# Reading a Minibinder Against an ArsR-Type Domain, Mutant by Mutant

The target is a bacterial HTH arsR-type domain-containing protein.

Target sequence: MFLSFSFLKNKTAVIFKAFCDENRIRIIKLLRSGEKCACKLLEEINVTQPTLSHHMKILCDAEIVVGRKEGKWTHYSISEKGVEQAKECLQLLTARDDECENKSCCE

Starting binder, 87 residues: SMSREDRIVAELFRILKRRFPEADRDVALHLAFRGMEQIDIRGLSQEEALERALRILERILKDPERRRRAERKAKEQMAIARRLMGQ

This is the structural model for those sequences.
């Protein structure tokens, strides 16, 4: 399989977009204590149900959160695999350029 | 189908492997990514984009020290990239 430059670029953008919202940060913090249903999250944050659904879709598409549907409700938890992927995306993105490391790049 | 960026990276990789057949695969791919990252392809044909990326890479490849540093970095960077795509 050939490595896709565009896939990696898009994955990185999707992940960091997911973190770039105060409500989504608050949701992630609530999930630190374990899996929670959408109804419990609505009790804890001051947003409408459609707004919560929008945030959860963004977090799930980025794989930071996983949803488990049970009956009428979806239950959400932090994905440790997704968090590790986010760390690796950042590591890949910020890797230093050896030809410019410890030198002026004014040329 | 493949994106324009992926087609350019694929062609850069092929050119690098042809010019440096003994180069490790990860080194060639890492350099192809680096070349693609440093150009703006908007308004360029495929050939124009390749020419610009290759000029950048030639400066790196002319310096044995820069090549050696790229070789050390390539394994780690491409291992990360493969993990991200295989998950």
């Amino acid at each position: 399989m050939f490595l896709s430059f565009s896939f990696l670029k898009n994955k990185t953008a999707v992940i960091f977009k997911a973190f770039c919202d105060e409500n989504r940060i608050r949701i992630i913090k609530l999930l630190r204590s374990g899996e929670k249903c959408a109804c419990k999250l609505l009790e804890e944050i001051n947003v409408t149900q459609p707004t919560l659904s929008h945030h959860m879709k963004i977090l799930c598409d980025a794989e930071i959160v996983v949803g488990r549907k049970e009956g009428k409700w979806t239950h959400y938890s932090i994905s440790e695999k997704g968090v590790e992927q986010a760390k690796e995306c950042l590591q890949l993105l910020t890797a230093r350029d050896d030809e410019c490391e410890n030198k002026s790049c004014c040329e | 189908s493949m994106s324009r960026e992926d087609r350019i990276v694929a062609e850069l990789f092929r050119i690098l492997k042809r010019r440096f057949p003994e180069a490790d695969r990860d080194v060639a791919l890492h350099l192809a990514f680096r070349g693609m990252e440093q150009i703006d392809i908007r308004g360029l044909s495929q050939e124009e984009a390749l020419e610009r990326a290759l000029r950048i890479l030639e400066r790196i490849l002319k310096d044995p020290e820069r090549r050696r540093r790229a070789e050390r970095k390539a394994k780690e960077q491409m291992a990360i990239a493969r993990r991200l795509m295989g998950q």

Every structure and every binding outcome described here comes from a computer model; none has been measured.

## 1. A70Y, Q77R, M85Q

Once A70Y, Q77R and M85Q are introduced, all in the binder's helix 4, the binder is predicted to become tighter than the incumbent, here the starting design. Y70 only grazes the target's D97, where A70 had no steady contact. R77 keeps Q77's packing on L92, adds A95, and hydrogen-bonds to the backbone of R96. At 85, methionine's broad packing on M1, L3, S4, F7 and L8 gives way to glutamine's hydrogen bonds to the backbone of F2 and S4, with packing on L3 and F7. The new polar contacts may help, but the pose also shifts, and the three mutations can't be separated. This mutant becomes the incumbent.

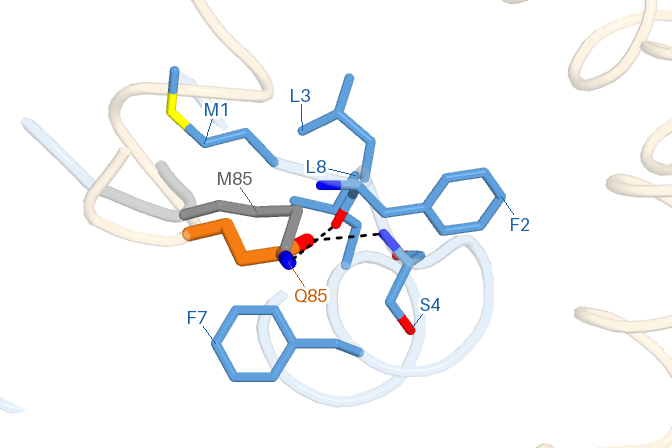
M85Q in close-up, with the old side chain in gray, the new one in orange and target residues M1, F2, L3, S4, F7 and L8 in blue. In every panel, a dashed line is a polar contact in that particular model; a bond that most other predictions lack is treated as absent in the text.

## 2. R34V, R77Y, R83D

Following R34V, R77Y and R83D, the target is predicted to be bound about as well as by the incumbent, which stays. In helix 2, V34 loses R34's salt bridge with the target's D97. In helix 4, Y77 still packs on L92 and A95 but gives up the hydrogen bond to R96's backbone, and D83 puts a negative charge near E88, where R83 had a salt bridge. Elsewhere, the binder's D40 gains a salt bridge with K9 and Y70 packs on E99. These gains may offset the losses.

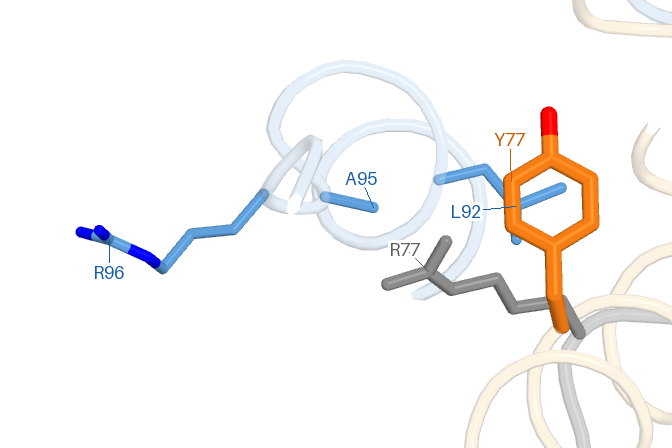
R77Y in close-up, with target residues L92, A95 and R96.

## 3. F33M, R66K, Q85M

Evaluated next: F33M in helix 2, with R66K and Q85M in helix 4. This binder is predicted to bind more weakly than the incumbent, which stays. M33 keeps F33's packing on the target's F5 but loses L8. K66 has no steady contact, though R66 had only a slight one with D98 and E99. M85 packs on F7 and L8 but loses Q85's hydrogen bonds to the backbone of F2 and S4. Methionine can't replace those polar contacts, which may be part of the cost; the mutations are not isolated.

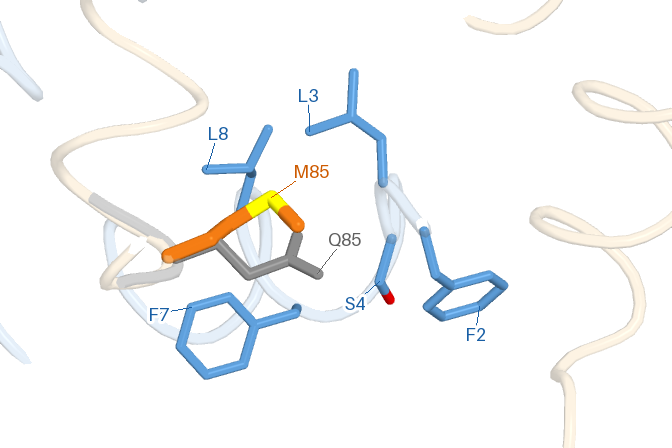
Q85M in close-up, with target residues F2, L3, S4, F7 and L8.

## 4. F33L, I80L, Q85K

Once F33L, I80L and Q85K are introduced, the binder is predicted to become far weaker than the incumbent, which stays. In the incumbent, F33 packs on the target's F5 and L8, I80 packs on E88, Q91 and L92, and Q85 hydrogen-bonds to the backbone of F2 and S4. For this mutant the model settles on no trustworthy arrangement, so there are no new contacts to read and no way to say which mutation does the damage.

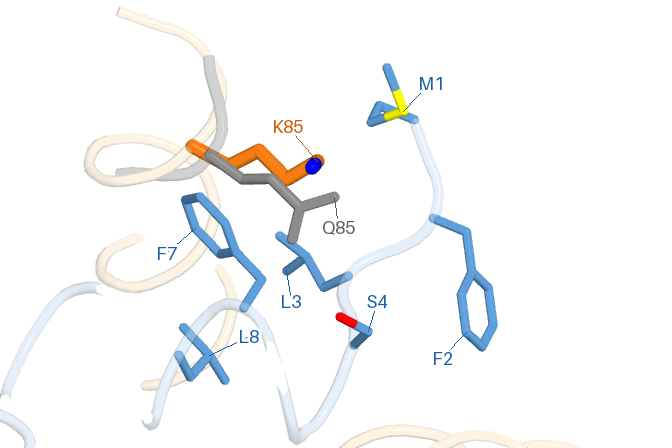
Q85K in close-up, with target residues M1, F2, L3, S4, F7 and L8.

## 5. A81S

Following A81S, a single mutation in helix 4, the target is predicted to be bound less well than by the incumbent, which stays. A81 packs on the target's L3 and L8; S81 only brushes L3, L8 and L92. Serine's polarity probably suits these greasy neighbors less well. R34 also loses its packing on D97, and the binder's Q85 loses its hydrogen bond to F2's backbone.

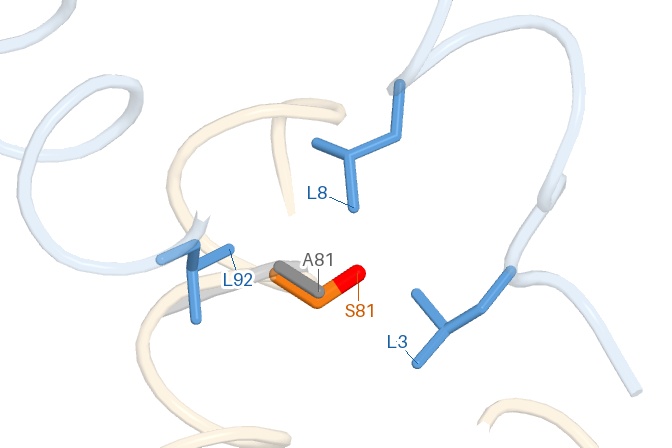
A81S in close-up, with target residues L3, L8 and L92.

## 6. Q85Y

Evaluated alone: Q85Y, in helix 4. This binder is predicted to bind far more weakly than the incumbent, which stays. Y85 packs on the target's L3, S4 and F7, so it has plenty of contact, but Q85's hydrogen bonds to the backbone of F2 and S4 are gone. Packing by a large aromatic ring apparently doesn't make up for them. R34's packing on D97 and A81's on L3 disappear too.

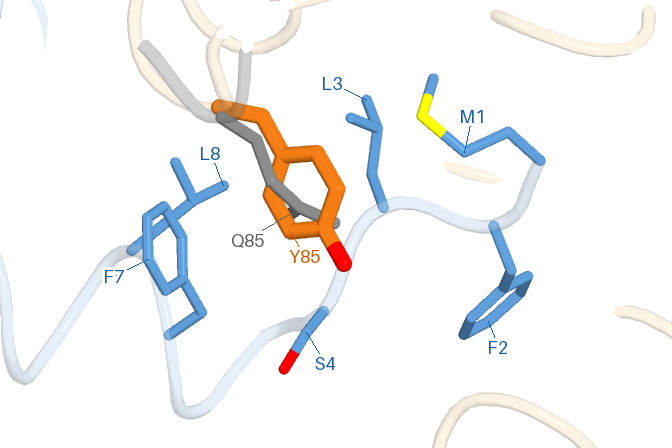
Q85Y in close-up, with target residues M1, F2, L3, S4, F7 and L8.

## 7. R66K, L84I, Q85F

Once R66K, L84I and Q85F are introduced, all in helix 4, the binder is predicted to become far weaker than the incumbent, which stays. K66 loses R66's faint contact with the target's D98 and E99. I84 keeps L84's packing on L8, K11, E88 and C89 but drops the target's own Q85. F85 packs widely, on M1, L3, S4, F7 and L8, yet cannot make the side-chain hydrogen bonds of the binder's Q85. That loss is a plausible contributor, though the mutations arrive together.

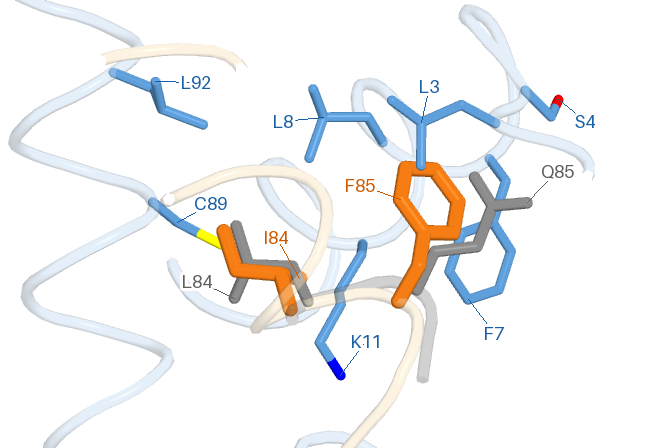
L84I and Q85F in close-up, with target residues L3, S4, F7, L8, K11, C89 and L92.

## 8. L29Q, K73R, A81Q

Following L29Q in helix 2, with K73R and A81Q in helix 4, the target is predicted to be bound less well than by the incumbent, which stays. Q29 still packs on the target's L3. R73 exchanges K73's salt bridge with D98 for a hydrogen bond to R96's backbone. Q81 keeps L3, loses L8 and hydrogen-bonds to S4's backbone. Around them, S3 loses its hydrogen bond to S6, and both F33 and L84 lose L8. The lost D98 salt bridge and L8 packing may outweigh the new hydrogen bonds.

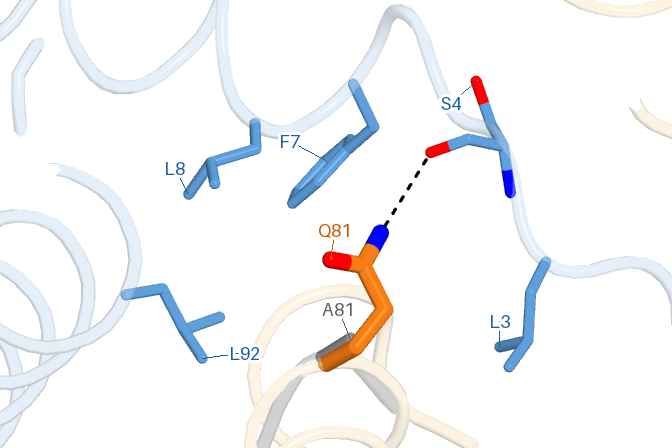
A81Q in close-up, with target residues L3, S4, F7, L8 and L92.

## 9. E76Q, R83K, Q87W

Evaluated together: E76Q and R83K in helix 4, and Q87W in the tail loop. This binder is predicted to bind more weakly than the incumbent, which stays. Q76 loses E76's hydrogen bond to the target's Q91. K83 keeps the salt bridge with E88, as expected when one positive charge replaces another. W87 swaps a hydrogen bond to F2's backbone for packing on M1. The contacts don't show which change matters most.

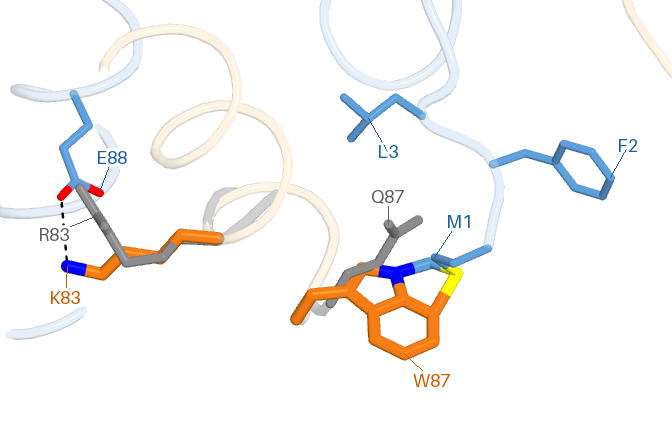
Q87W and R83K in close-up, with target residues M1, F2, L3 and E88.

## 10. D6E, L29N, L84R

Once D6E, L29N and L84R are introduced, in helices 1, 2 and 4, the binder is predicted to become far weaker than the incumbent, which stays. D6 hydrogen-bonds to the target's S4 and S6 and to the backbone of F5 and S6; L29 packs on L3; L84 packs on L8, K11, Q85, E88 and C89. The model gives no reliable pose for the mutant, so what replaces these contacts, and which mutation is to blame, stays unknown.

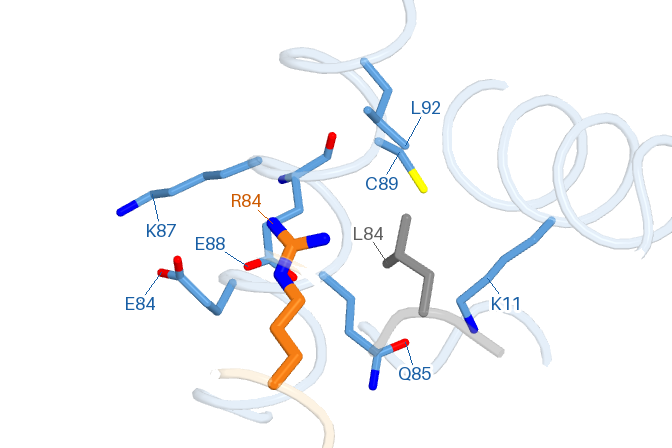
L84R in close-up, laid onto the earlier design's pose, with target residues K11, E84, Q85, K87, E88, C89 and L92.

## 11. Q87I

Following Q87I, a single mutation in the tail loop, the target is predicted to be bound better than by the incumbent. Q87 hydrogen-bonds to the backbone of the target's F2; I87 gives that up and packs on M1 and L3. A greasy side chain probably suits these two greasy neighbors. This mutant becomes the incumbent.

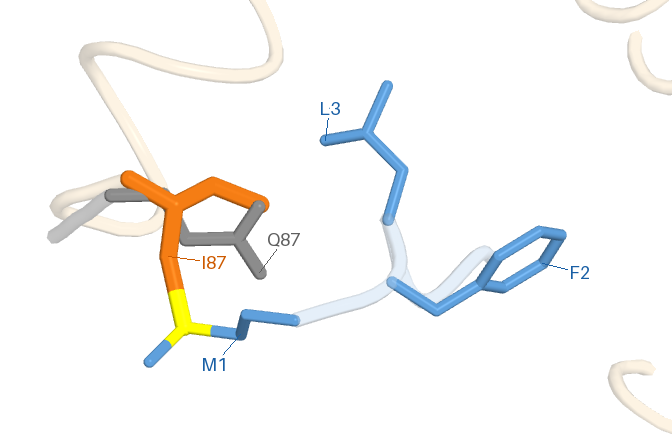
Q87I in close-up, with target residues M1, F2 and L3.

## 12. R34K, D40E, A81S

Evaluated on the new incumbent: R34K and D40E in helix 2, with A81S in helix 4. This binder is predicted to bind more strongly than the incumbent, and takes its place. K34 keeps the salt bridge with the target's D97 and adds one with E101. E40 forms a salt bridge with K9, where D40 had no steady contact. S81 keeps L3 but loses L8. A10 now packs on F2, I56 packs on C100, and R52 hydrogen-bonds to E101's backbone, while Q85 loses its hydrogen bond to F2's backbone. The added charge pairs may help, but the mutations aren't separated, and A81S was predicted to be harmful alone in the earlier design.

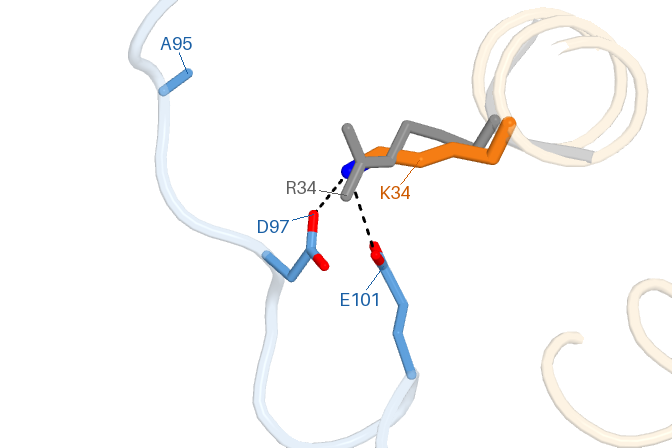
R34K in close-up, with target residues A95, D97 and E101.

## 13. R66K

Once R66K is introduced in helix 4, the binder is predicted to become neither clearly tighter nor clearly weaker than the incumbent, which stays. Both R66 and K66 pack on the target's C100. The two side chains are long and positively charged, which probably makes them interchangeable here.

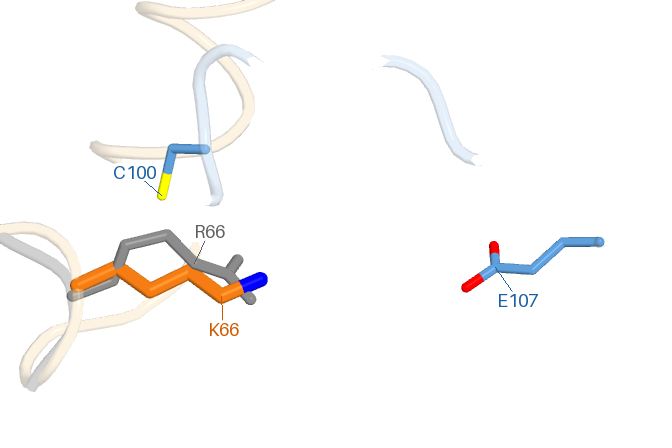
R66K in close-up, with target residues C100 and E107.

## 14. A10L

Following A10L, in helix 1, the target is predicted to be bound less well than by the incumbent, which stays. A10 packs on the target's F2; L10 has no steady contact. The larger side chain may simply not fit. The effects reach further: K34 loses its salt bridge with and packing on E101, and I56 loses C100.

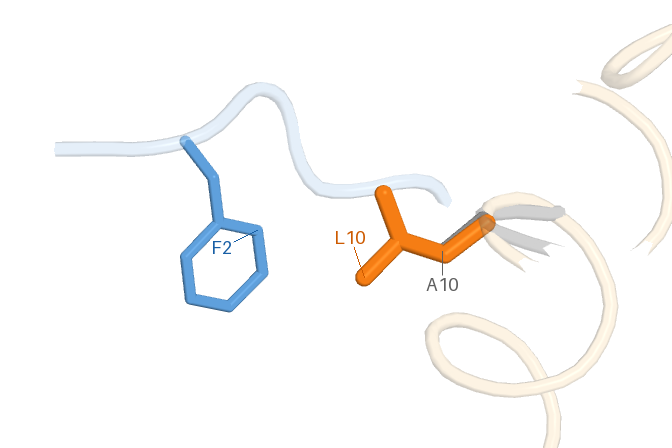
A10L in close-up, with target residue F2.

## 15. E40K, R66K, Q85F

Evaluated together: E40K in helix 2, with R66K and Q85F in helix 4. This binder is predicted to bind more weakly than the incumbent, which stays. K40 places a positive charge near the target's K9, where E40 had a salt bridge. K66 keeps its packing on C100. F85 still packs on L3, S4 and F7 but loses Q85's hydrogen bond to S4's backbone. L29's packing on L3 and I56's on C100 also go. Like charges at K9 probably hurt, though F85 may share the blame.

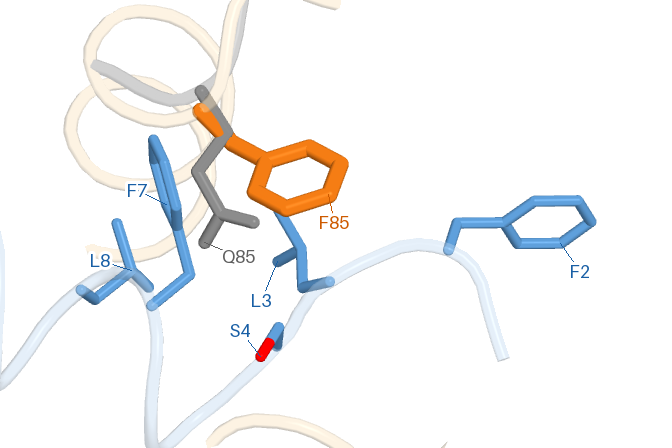
Q85F in close-up, with target residues F2, L3, S4, F7 and L8.

## 16. E40V, I80F, R83Q

Once E40V, I80F and R83Q are introduced, the first in helix 2 and the others in helix 4, the binder is predicted to become neither clearly tighter nor clearly weaker than the incumbent, which stays. The pose, however, is different. V40 loses the salt bridge with the target's K9 and only grazes D21. F80 leaves E88, Q91 and L92 for S53, M56, K57 and C60. Q83 loses the salt bridge with E88, and its backbone hydrogen-bonds to T74. With the binder placed differently, this result says little about those side chains in the original pose.

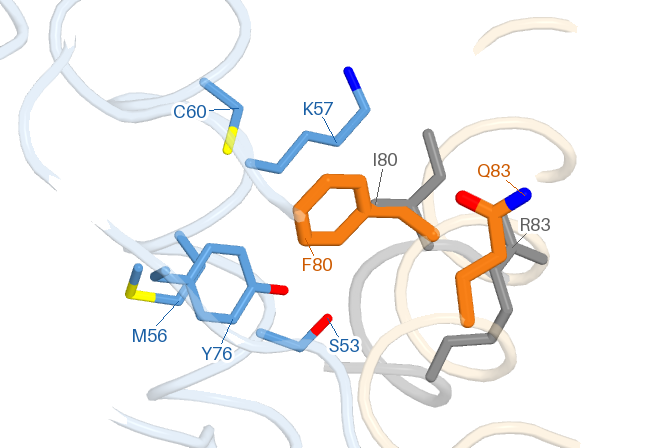
I80F and R83Q in close-up, with the old binder laid onto the new pose and target residues S53, M56, K57, C60 and Y76.

## 17. D6F, V9T, E76Q

Following D6F and V9T in helix 1 and E76Q in helix 4, the target is predicted to be bound far less well than by the incumbent, which stays. F6 packs on the target's F2 but loses all of D6's hydrogen bonds, to S4, S6 and the backbone of F5 and S6. T9 loses V9's packing on F5, and Q76 loses the hydrogen bond to Q91. E5 also gives up its salt bridge with K9. Phenylalanine's side chain cannot hydrogen-bond as aspartate's does, a likely part of the large loss.

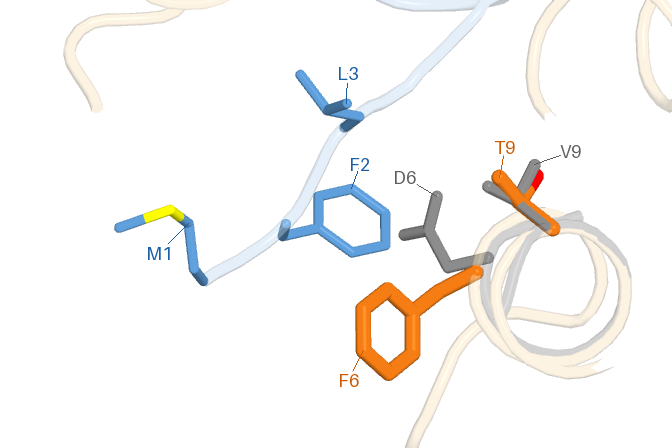
D6F and V9T in close-up, with the old binder laid onto the new pose and target residues M1, F2 and L3.

## 18. I56K

Evaluated alone: I56K, in helix 3. This binder is predicted to bind more weakly than the incumbent, which stays. I56 packs on the target's C100 and E101; K56 has no steady contact, despite a charge opposite to E101's. A greasy side chain probably suits C100 better. K34's contacts with E101 and R52's hydrogen bond to that residue's backbone vanish as well.

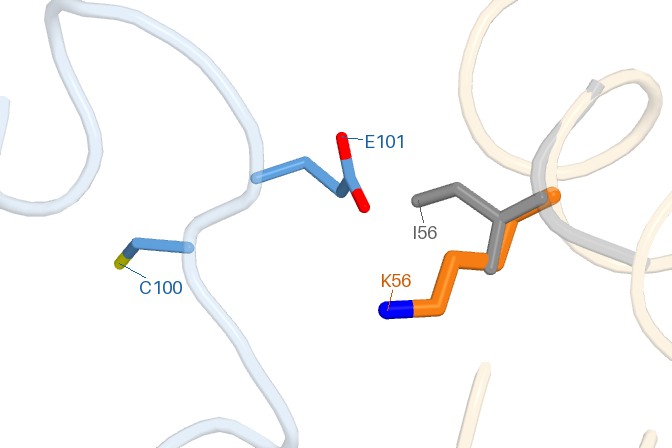
I56K in close-up, with target residues C100 and E101.

## The best design

The best design overall is the mutant from section 12, predicted to bind far better than the starting design.

Final binder sequence: SMSREDRIVAELFRILKRRFPEADRDVALHLAFKGMEQIEIRGLSQEEALERALRILERILKDPERRRRYERKAKERMAISRRLQGI

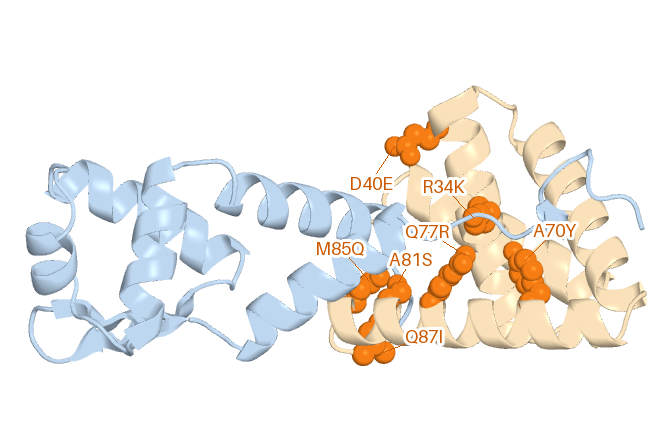
The whole final complex, with the target in pale blue, the binder in pale orange and the side chains that differ from the start as orange spheres.

## What this target wants from a binder

The predictions favor a binder that treats the target's first eight or so residues as a mix of greasy and polar sites. D6 reaches S4, S6 and nearby backbone, and both mutants that change it are far weaker, though always with other mutations. At 85, glutamine is favored: tyrosine alone is very costly, and methionine, lysine and phenylalanine all appear in weaker mutants. At 87, isoleucine against M1 and L3 is a clear predicted gain. Position 10 favors small alanine over leucine.

Near the target's acidic D97, D98 and E101, positive side chains fit: K34, R69 and K73. At 66, lysine and arginine serve equally. I56 should stay greasy. E40 suits K9, and a lysine there is best avoided, though that evidence comes from a combined mutant.

F33, I80 and L84 supply greasy packing, but their mutations were never isolated, so keeping them is the cautious choice. Serine at 81 remains ambiguous: worse alone, yet present in the best design.

The broader lesson is that more packing is not automatically better: the predictions favor side chains whose charge, polarity and size match their immediate neighbors.